# A nanobody against 7,8-dihydroneopterin aldolase

The starting design is a nanobody that sits on a mostly helical face of 7,8-dihydroneopterin aldolase from Alphaproteobacteria. All structures and outcomes here come from computation, not from an assay.

Target sequence: MDRVRINVTKLALFAYHGVNDEEQRLGQRFYIDMSLIVAPVLATKSDLLDDTISYEDVIHCAEDAFLEKKYRTIERAASAVGSAIMAQFPTIQNLSVTVHKPSAPVAAIFDDVAVTVDFSRDG

Starting nanobody: DVQLVESGGGVVQPGGSLRLSCVASGYTSSIYIRGWYRQAPGKEREKVAHILSSGFLLYADSAKGRFTISRDESKNTVYLQMNSLRPEDTAAYYCRAYLLLDYRFYWGQGTLVTVSS

Co-folded model of the target and the binder:
Amino acid sequence: MDRVRINVTKLALFAYHGVNDEEQRLGQRFYIDMSLIVAPVLATKSDLLDDTISYEDVIHCAEDAFLEKKYRTIERAASAVGSAIMAQFPTIQNLSVTVHKPSAPVAAIFDDVAVTVDFSRDG
Amino acid sequence: DVQLVESGGGVVQPGGSLRLSCVASGYTSSIYIRGWYRQAPGKEREKVAHILSSGFLLYADSAKGRFTISRDESKNTVYLQMNSLRPEDTAAYYCRAYLLLDYRFYWGQGTLVTVSS
């Protein structure tokens, strides 16, 4: 049975996640990476759109979940995105969601802070 | 000023149907997400159904199979068709819209749905 890995890289979203009042008022740019394993997949054997998962739909589900609320931590934001995707797309076996917060208000010099949450389907 | 105005609420017996409408006006940027939420007395507001500008639909588990979200872009209106209503569907129903360049949500004032015999 074929397995397909689909990667969505650097989905850019403006949102208000954070514990700091200025973050929750002014917002900042976040990036989302997603890696999903889909099985069984018939599209590697047929050239039919109905035999594959729509990465456009996955992106929209992620956007809806990420923008739904202001979360205090990016761990919670990543968990919310991943939970929504796992619920909406039953053919996803494994999902990794990474939320990047490059403008995190930390008194340090760095390029990025990111959190990854992994999901598995056990049924 | 961005305004969302809900209508179509009322009192209905269990098993009945209602169609809610939400008309948007006063916006200057694209509406990217529109949706319905509900809040029963003493409970937190919860998502019911969303429609994104692409047409992508999301339903809460409590709404699947009974409620349908749809839109009429010519009237700037989103609808919630509620069928097979139950007493636990009793709540204030709110329309919400996410405006793309505003980077924020706007809420309507709500419409009350009461399901009782």

Numbering is sequential along each chain and follows no antibody scheme.

Binder Y32 in CDR1 hydrogen-bonds to target E63. CDR2 lays L52, F56 and L58 across the surface around target H60, D64 and Q88, while its H50 and S54 hydrogen-bond to D64 and H60, respectively. Framework K47 forms salt bridges with target D64 and E68, and binder Y37 and R96 also engage E68. In CDR3, Y98 and F105 rest on target L67, and Y103 reaches target F14 and Y16.

## L to A at position 58

In silico, this mutant's affinity falls far below that of the starting design. Binder L58 rests against target D64 and Q88, and with alanine the nanobody cannot be placed reliably. A methyl group is probably too short to fill the space.

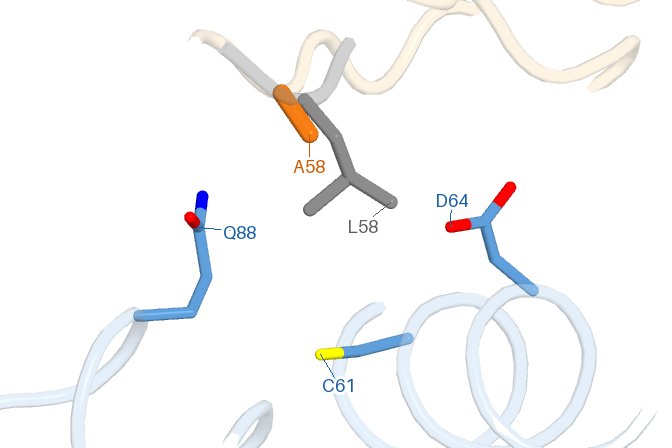
L to A at position 58, overlaid on the earlier pose, with the old side chain gray, the new one orange and target C61, D64 and Q88 blue. In every panel, a dashed line is a polar contact in that particular model; a bond that most other predictions lack is treated as absent in the text.

## I to L at position 33

This replacement yields a far looser predicted binder than the starting design. Binder I33 only grazes target D64 and L67, yet the leucine mutant has no dependable binding mode. Such light contacts do not explain the loss.

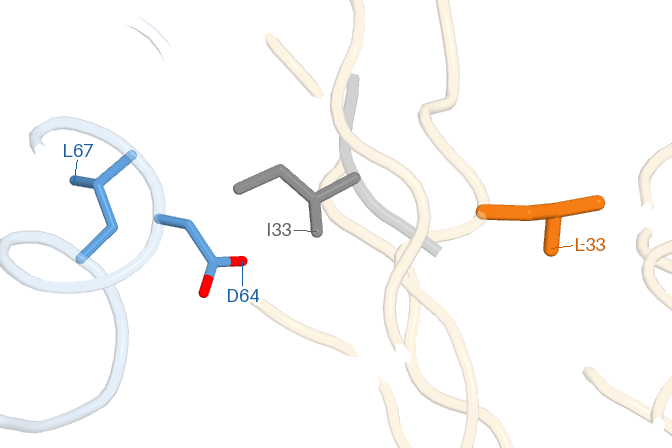
I to L at position 33, overlaid on the earlier pose beside target D64 and L67.

## Y to K at position 32, L to T at 57 and F to H at 105

Predicted binding worsens greatly against the starting design, and the mutant's placement is uncertain. Losing the tyrosine that bonds to target E63, or putting a more polar ring against target L67, could be responsible, but the replacements cannot be separated.

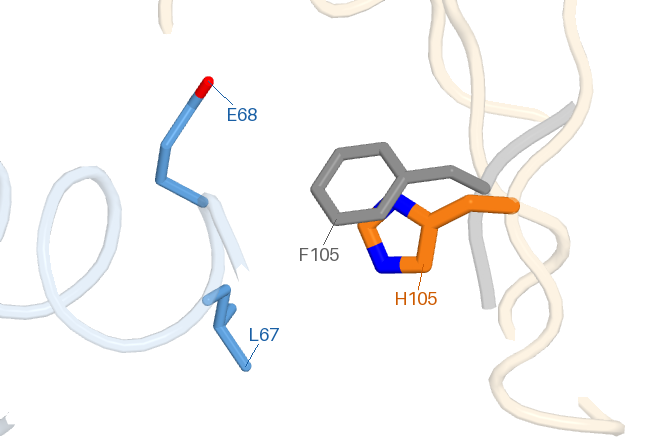
F to H at position 105, overlaid on the earlier pose beside target L67 and E68.

## I to E at position 33 and F to I at 56

Computed affinity drops far below that of the starting design, with no trustworthy pose. The glutamate may be repelled by target D64, while isoleucine removes the ring that covers target D57, H60, C61, Q88 and F89.

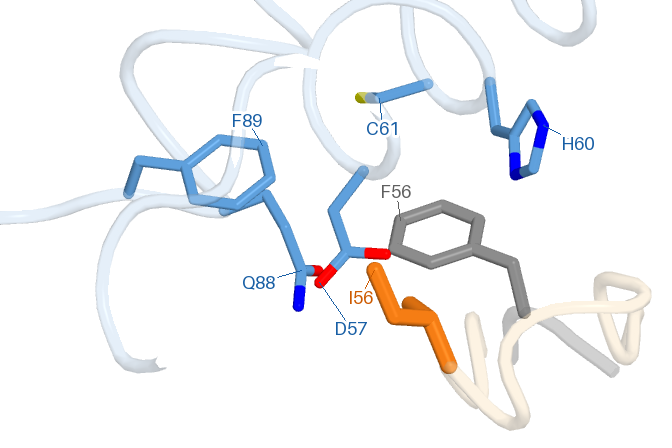
F to I at position 56, with target D57, H60, C61, Q88 and F89.

## L to F at position 52 and L to T at 57

The pair yields a tighter predicted binder and becomes the best design so far. Binder F52 keeps the leucine's contact with target H60 and extends to D64, whereas position 57 still only brushes target Q88. The broader ring is the likelier cause, though it is not tested alone. Meanwhile, binder F56 loses contact with target C61, Q88 and F89.

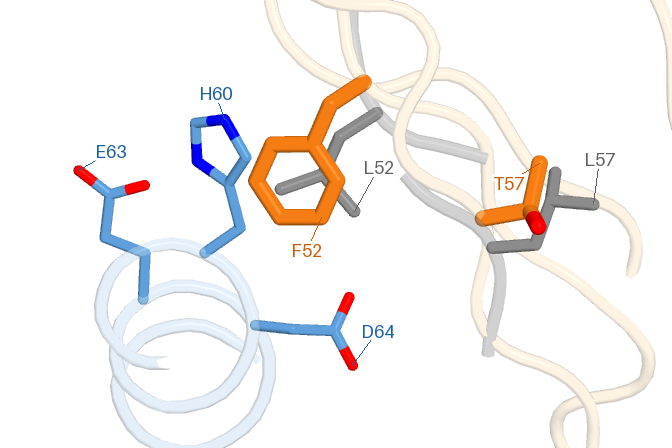
L to F at position 52 and L to T at 57, with target H60, E63 and D64.

## F to Q at position 56

Modelled binding is much worse than in the best design so far. The phenyl ring lies against target D57 and H60, and with glutamine no convincing complex emerges. A flexible amide seems a poor substitute for that flat surface.

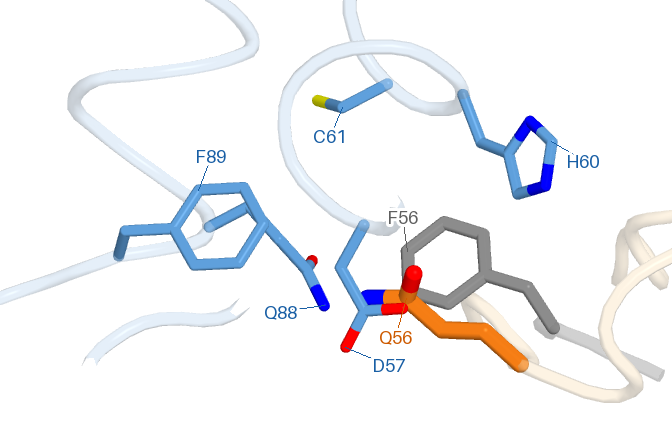
F to Q at position 56, overlaid on the earlier pose beside target D57, H60, C61, Q88 and F89.

## Y to R at position 103

In silico, affinity is on par with the best design so far, which keeps its tyrosine. Arginine preserves the packing against target F14 and the main-chain hydrogen bond to target Y16, which may explain the tolerance. It also brings a like charge near target R29.

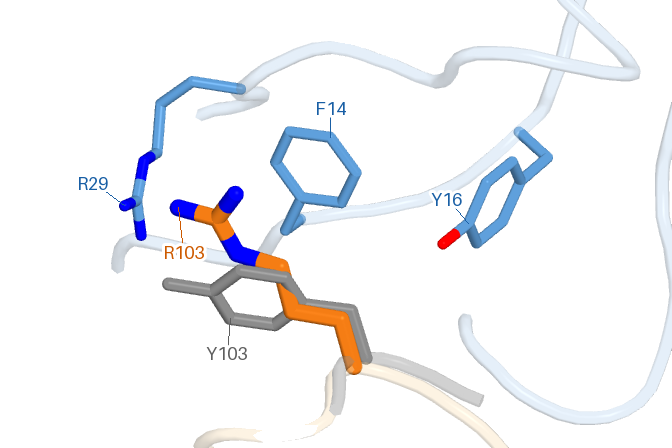
Y to R at position 103, with target F14, Y16 and R29.

## L to W at position 58

This replacement gives a much looser predicted binder. Leucine nestles against target C61, D64 and Q88, whereas tryptophan only skims the last two. The indole is probably too bulky to settle there.

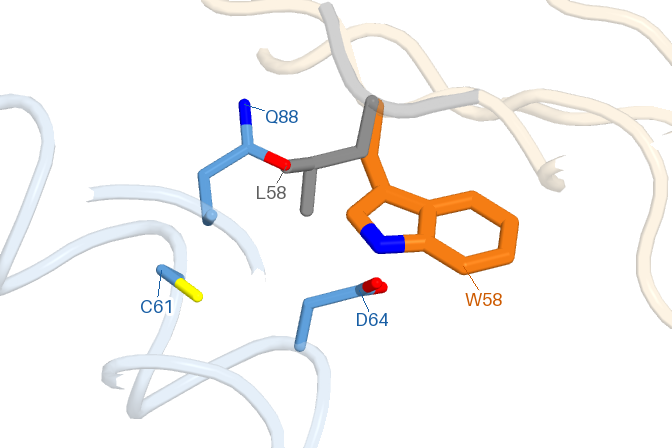
L to W at position 58, with target C61, D64 and Q88.

## L to I at position 58

Predicted binding holds steady, and leucine stays. Isoleucine retains the packing against target D64 but not C61 or Q88, while binder F56 picks up Q88. An aliphatic side chain of the same size appears sufficient.

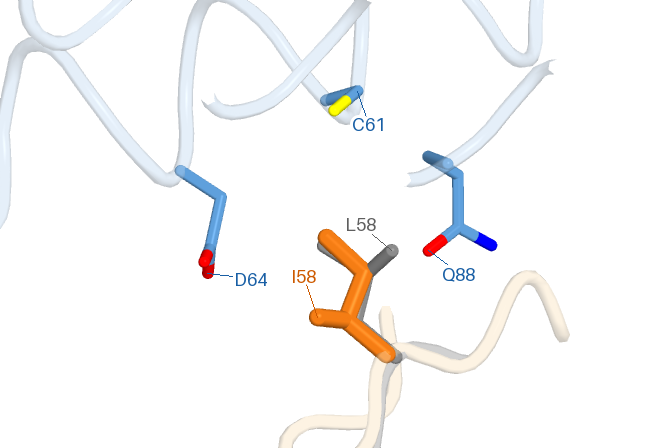
L to I at position 58, with target C61, D64 and Q88.

## F to W at position 105

Computed affinity improves, and this mutant becomes the best design so far. Tryptophan still rests on target L67 and adds a hydrogen bond to its backbone, which phenylalanine cannot donate. Binder R96 also regains a hydrogen bond to the backbone of target E68. Both bonds plausibly contribute.

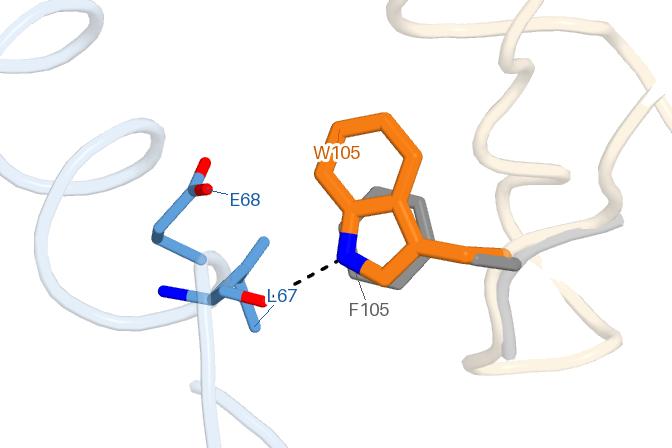
F to W at position 105, with target L67 and E68.

## L to I at position 58, alongside W105

In this background, the replacement yields a binder predicted to equal the best design so far. Isoleucine again holds target D64 and gives up C61 and Q88, while binder K47 gains contact with target E68. Leucine is retained.

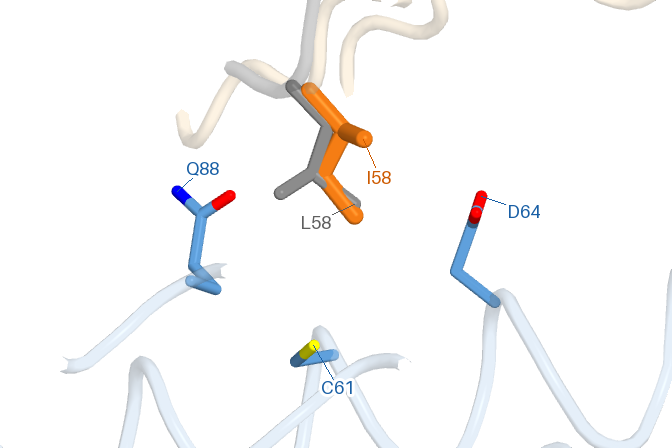
L to I at position 58, with target C61, D64 and Q88.

## R to W at position 34, L to R at 100 and R to Q at 104

Predicted binding improves, and all three replacements are carried forward. Binder R100 forms a salt bridge with target E63, where leucine has no lasting contact. Binder Q104 turns a glancing touch on target Y16 into a hydrogen bond. Position 34 has no stable target contact either way. The new polar contacts may explain the gain, but no replacement is isolated.

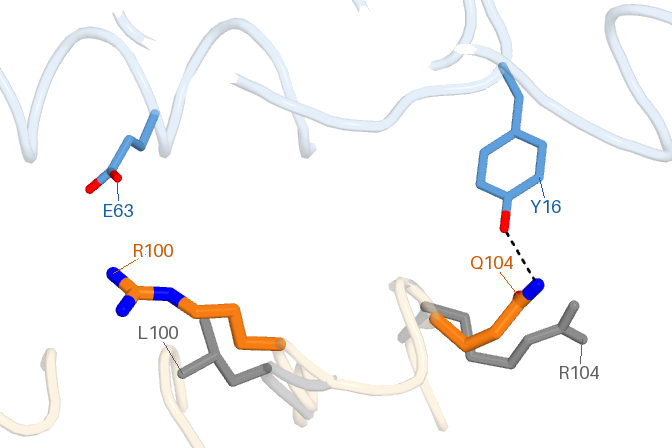
R to Q at position 104 and L to R at 100, with target Y16 and E63.

## W to I at position 34, R to E at 100 and D to N at 102

In silico, this mutant's affinity matches the best design so far, and it is not adopted. The salt bridge to target E63 disappears, while positions 34 and 102 remain peripheral. That bridge may be dispensable, or a new one between binder R96 and target E68 may compensate.

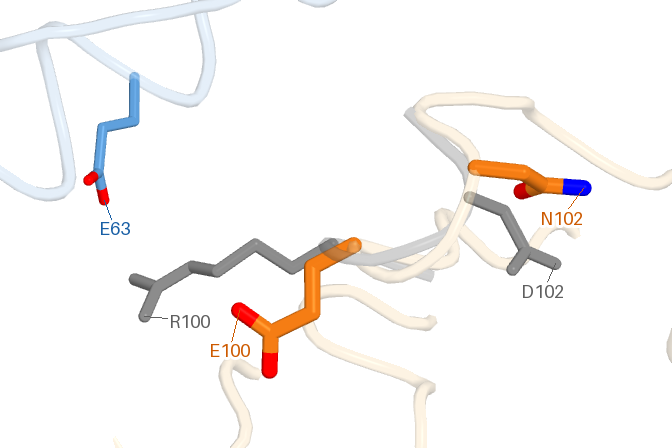
D to N at position 102 and R to E at 100, with target E63.

## F to L at position 56 and D to Y at 102

Together these yield a looser predicted binder. Leucine still meets target D57 and H60, and position 102 still only grazes target Y16. Elsewhere, binder S54 loses its packing against H60 and contacts around target E68 rearrange, so the cause may be indirect.

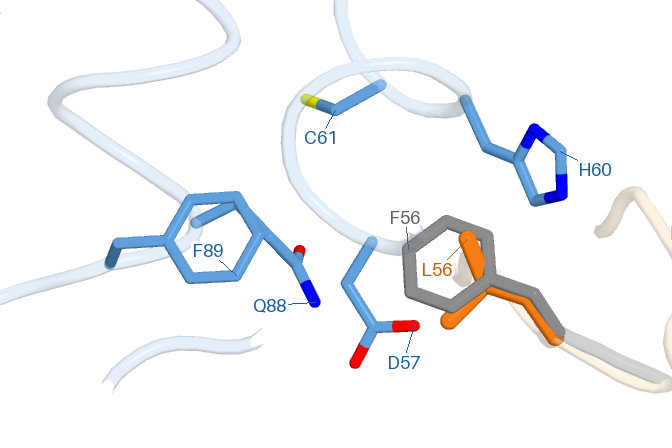
F to L at position 56, with target D57, H60, C61, Q88 and F89.

## Y to P at position 32, S to G at 54 and D to N at 102

Modelled binding worsens sharply. In the best design so far, binder Y32 hydrogen-bonds to target H60 and E63, and binder S54 to H60. Proline and glycine lack hydroxyls and lose these contacts, which probably matters more than the change at position 102, still marginal beside target Y16.

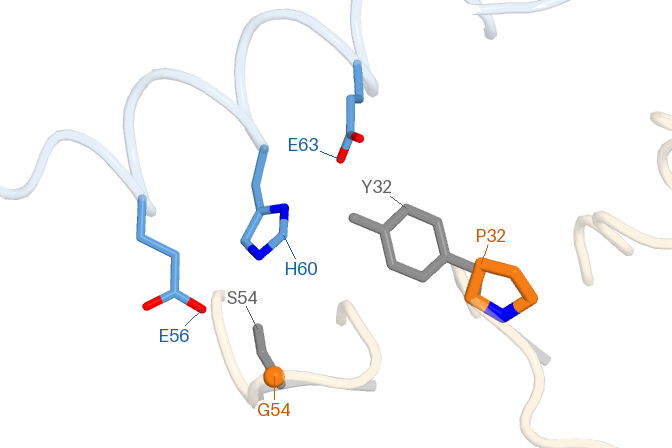
Y to P at position 32 and S to G at 54, with target E56, H60 and E63.

## S to M at position 54, F to I at 56 and R to S at 96

Computed affinity declines steeply. Methionine touches target H60 without the serine's hydrogen bond, and isoleucine keeps contact with target D57 and H60. Binder S96 no longer reaches target E68, and binder Y37 and Q104 lose their hydrogen bonds too. A weakened polar network is a likely explanation.

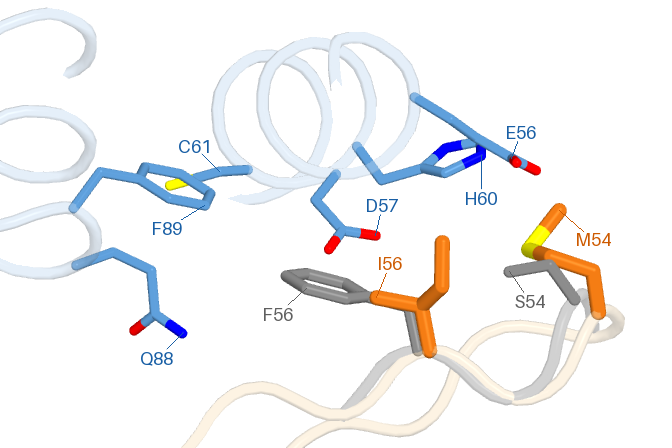
F to I at position 56 and S to M at 54, with target residues including E56, D57 and H60.

## F to Y at position 52, L to F at 58 and Y to T at 103

These replacements give a far looser predicted binder. Binder Y52 adds hydrogen bonds to target H60 and D64, and binder T103 to target Y16, but F58 of the binder hardly reaches target D64 and Q88. As with tryptophan, poor fit at position 58 is suspected, and the added bonds do not rescue the mutant.

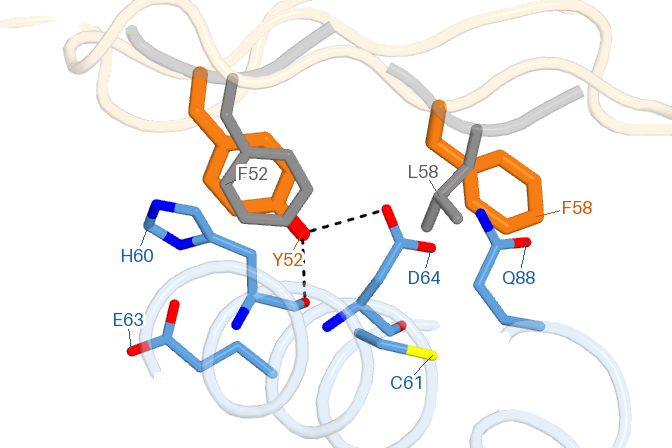
F to Y at position 52 and L to F at 58, with target H60, C61, E63, D64 and Q88.

## T to Y at position 57

Predicted binding is about unchanged, and threonine stays. Either side chain only brushes target Q88, which suggests that this position contributes little.

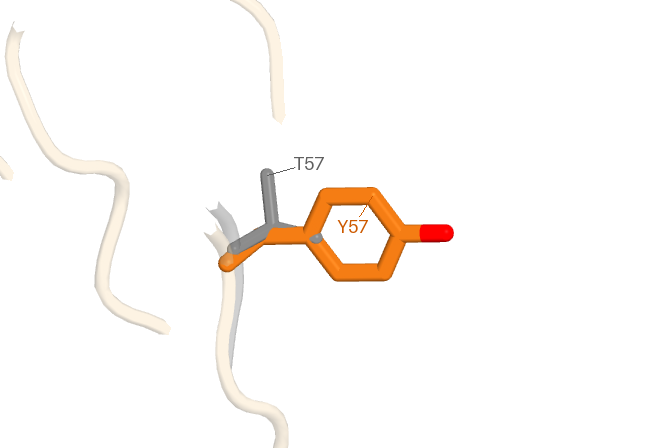
T to Y at position 57, with no target residue near enough to be drawn.

## L to H at position 58

In silico, affinity declines relative to the best design so far. Histidine makes only faint contact with target D64 and Q88, and binder Y37 loses its hydrogen bond to target E68. Again, a flat ring seems unable to pack as leucine does.

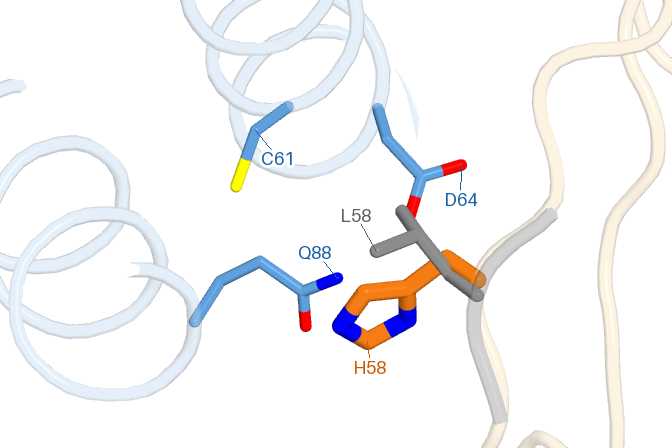
L to H at position 58, with target C61, D64 and Q88.

## The final design

The best design overall carries W34, F52, T57, R100, Q104 and W105. It is predicted to bind far better than the starting nanobody, through a confidently modelled interface.

Final sequence: DVQLVESGGGVVQPGGSLRLSCVASGYTSSIYIWGWYRQAPGKEREKVAHIFSSGFTLYADSAKGRFTISRDESKNTVYLQMNSLRPEDTAAYYCRAYLRLDYQWYWGQGTLVTVSS

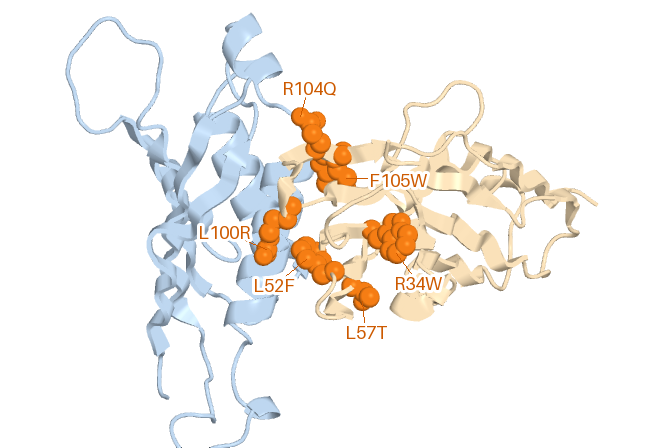
The whole final complex, with the target pale blue, the binder pale orange and side chains that differ from the start as orange spheres.

## What this target wants from a binder

The predictions favor close packing by CDR2 around target H60 and D64. Binder position 58 needs a medium aliphatic side chain, leucine or isoleucine. Phenylalanine is preferred at 56 and, on the evidence of a paired replacement, at 52. In CDR3, tryptophan at 105 both covers target L67 and bonds to its backbone.

Around this core, the predictions favor hydrogen-bond donors and positive charges facing target H60, E63, D64 and E68, supplied by binder Y32, Y37, K47, H50, S54 and R96. Binder R100 and Q104 belong to a favorable combination, although R100 appears replaceable. Binder position 57 tolerates variety, and 103 accepts arginine.

The predictions argue against alanine or rings at binder position 58, glutamine at 56 and replacing I33, even with leucine. They also disfavor combinations that strip hydrogen bonds from binder positions 32, 54 and 96.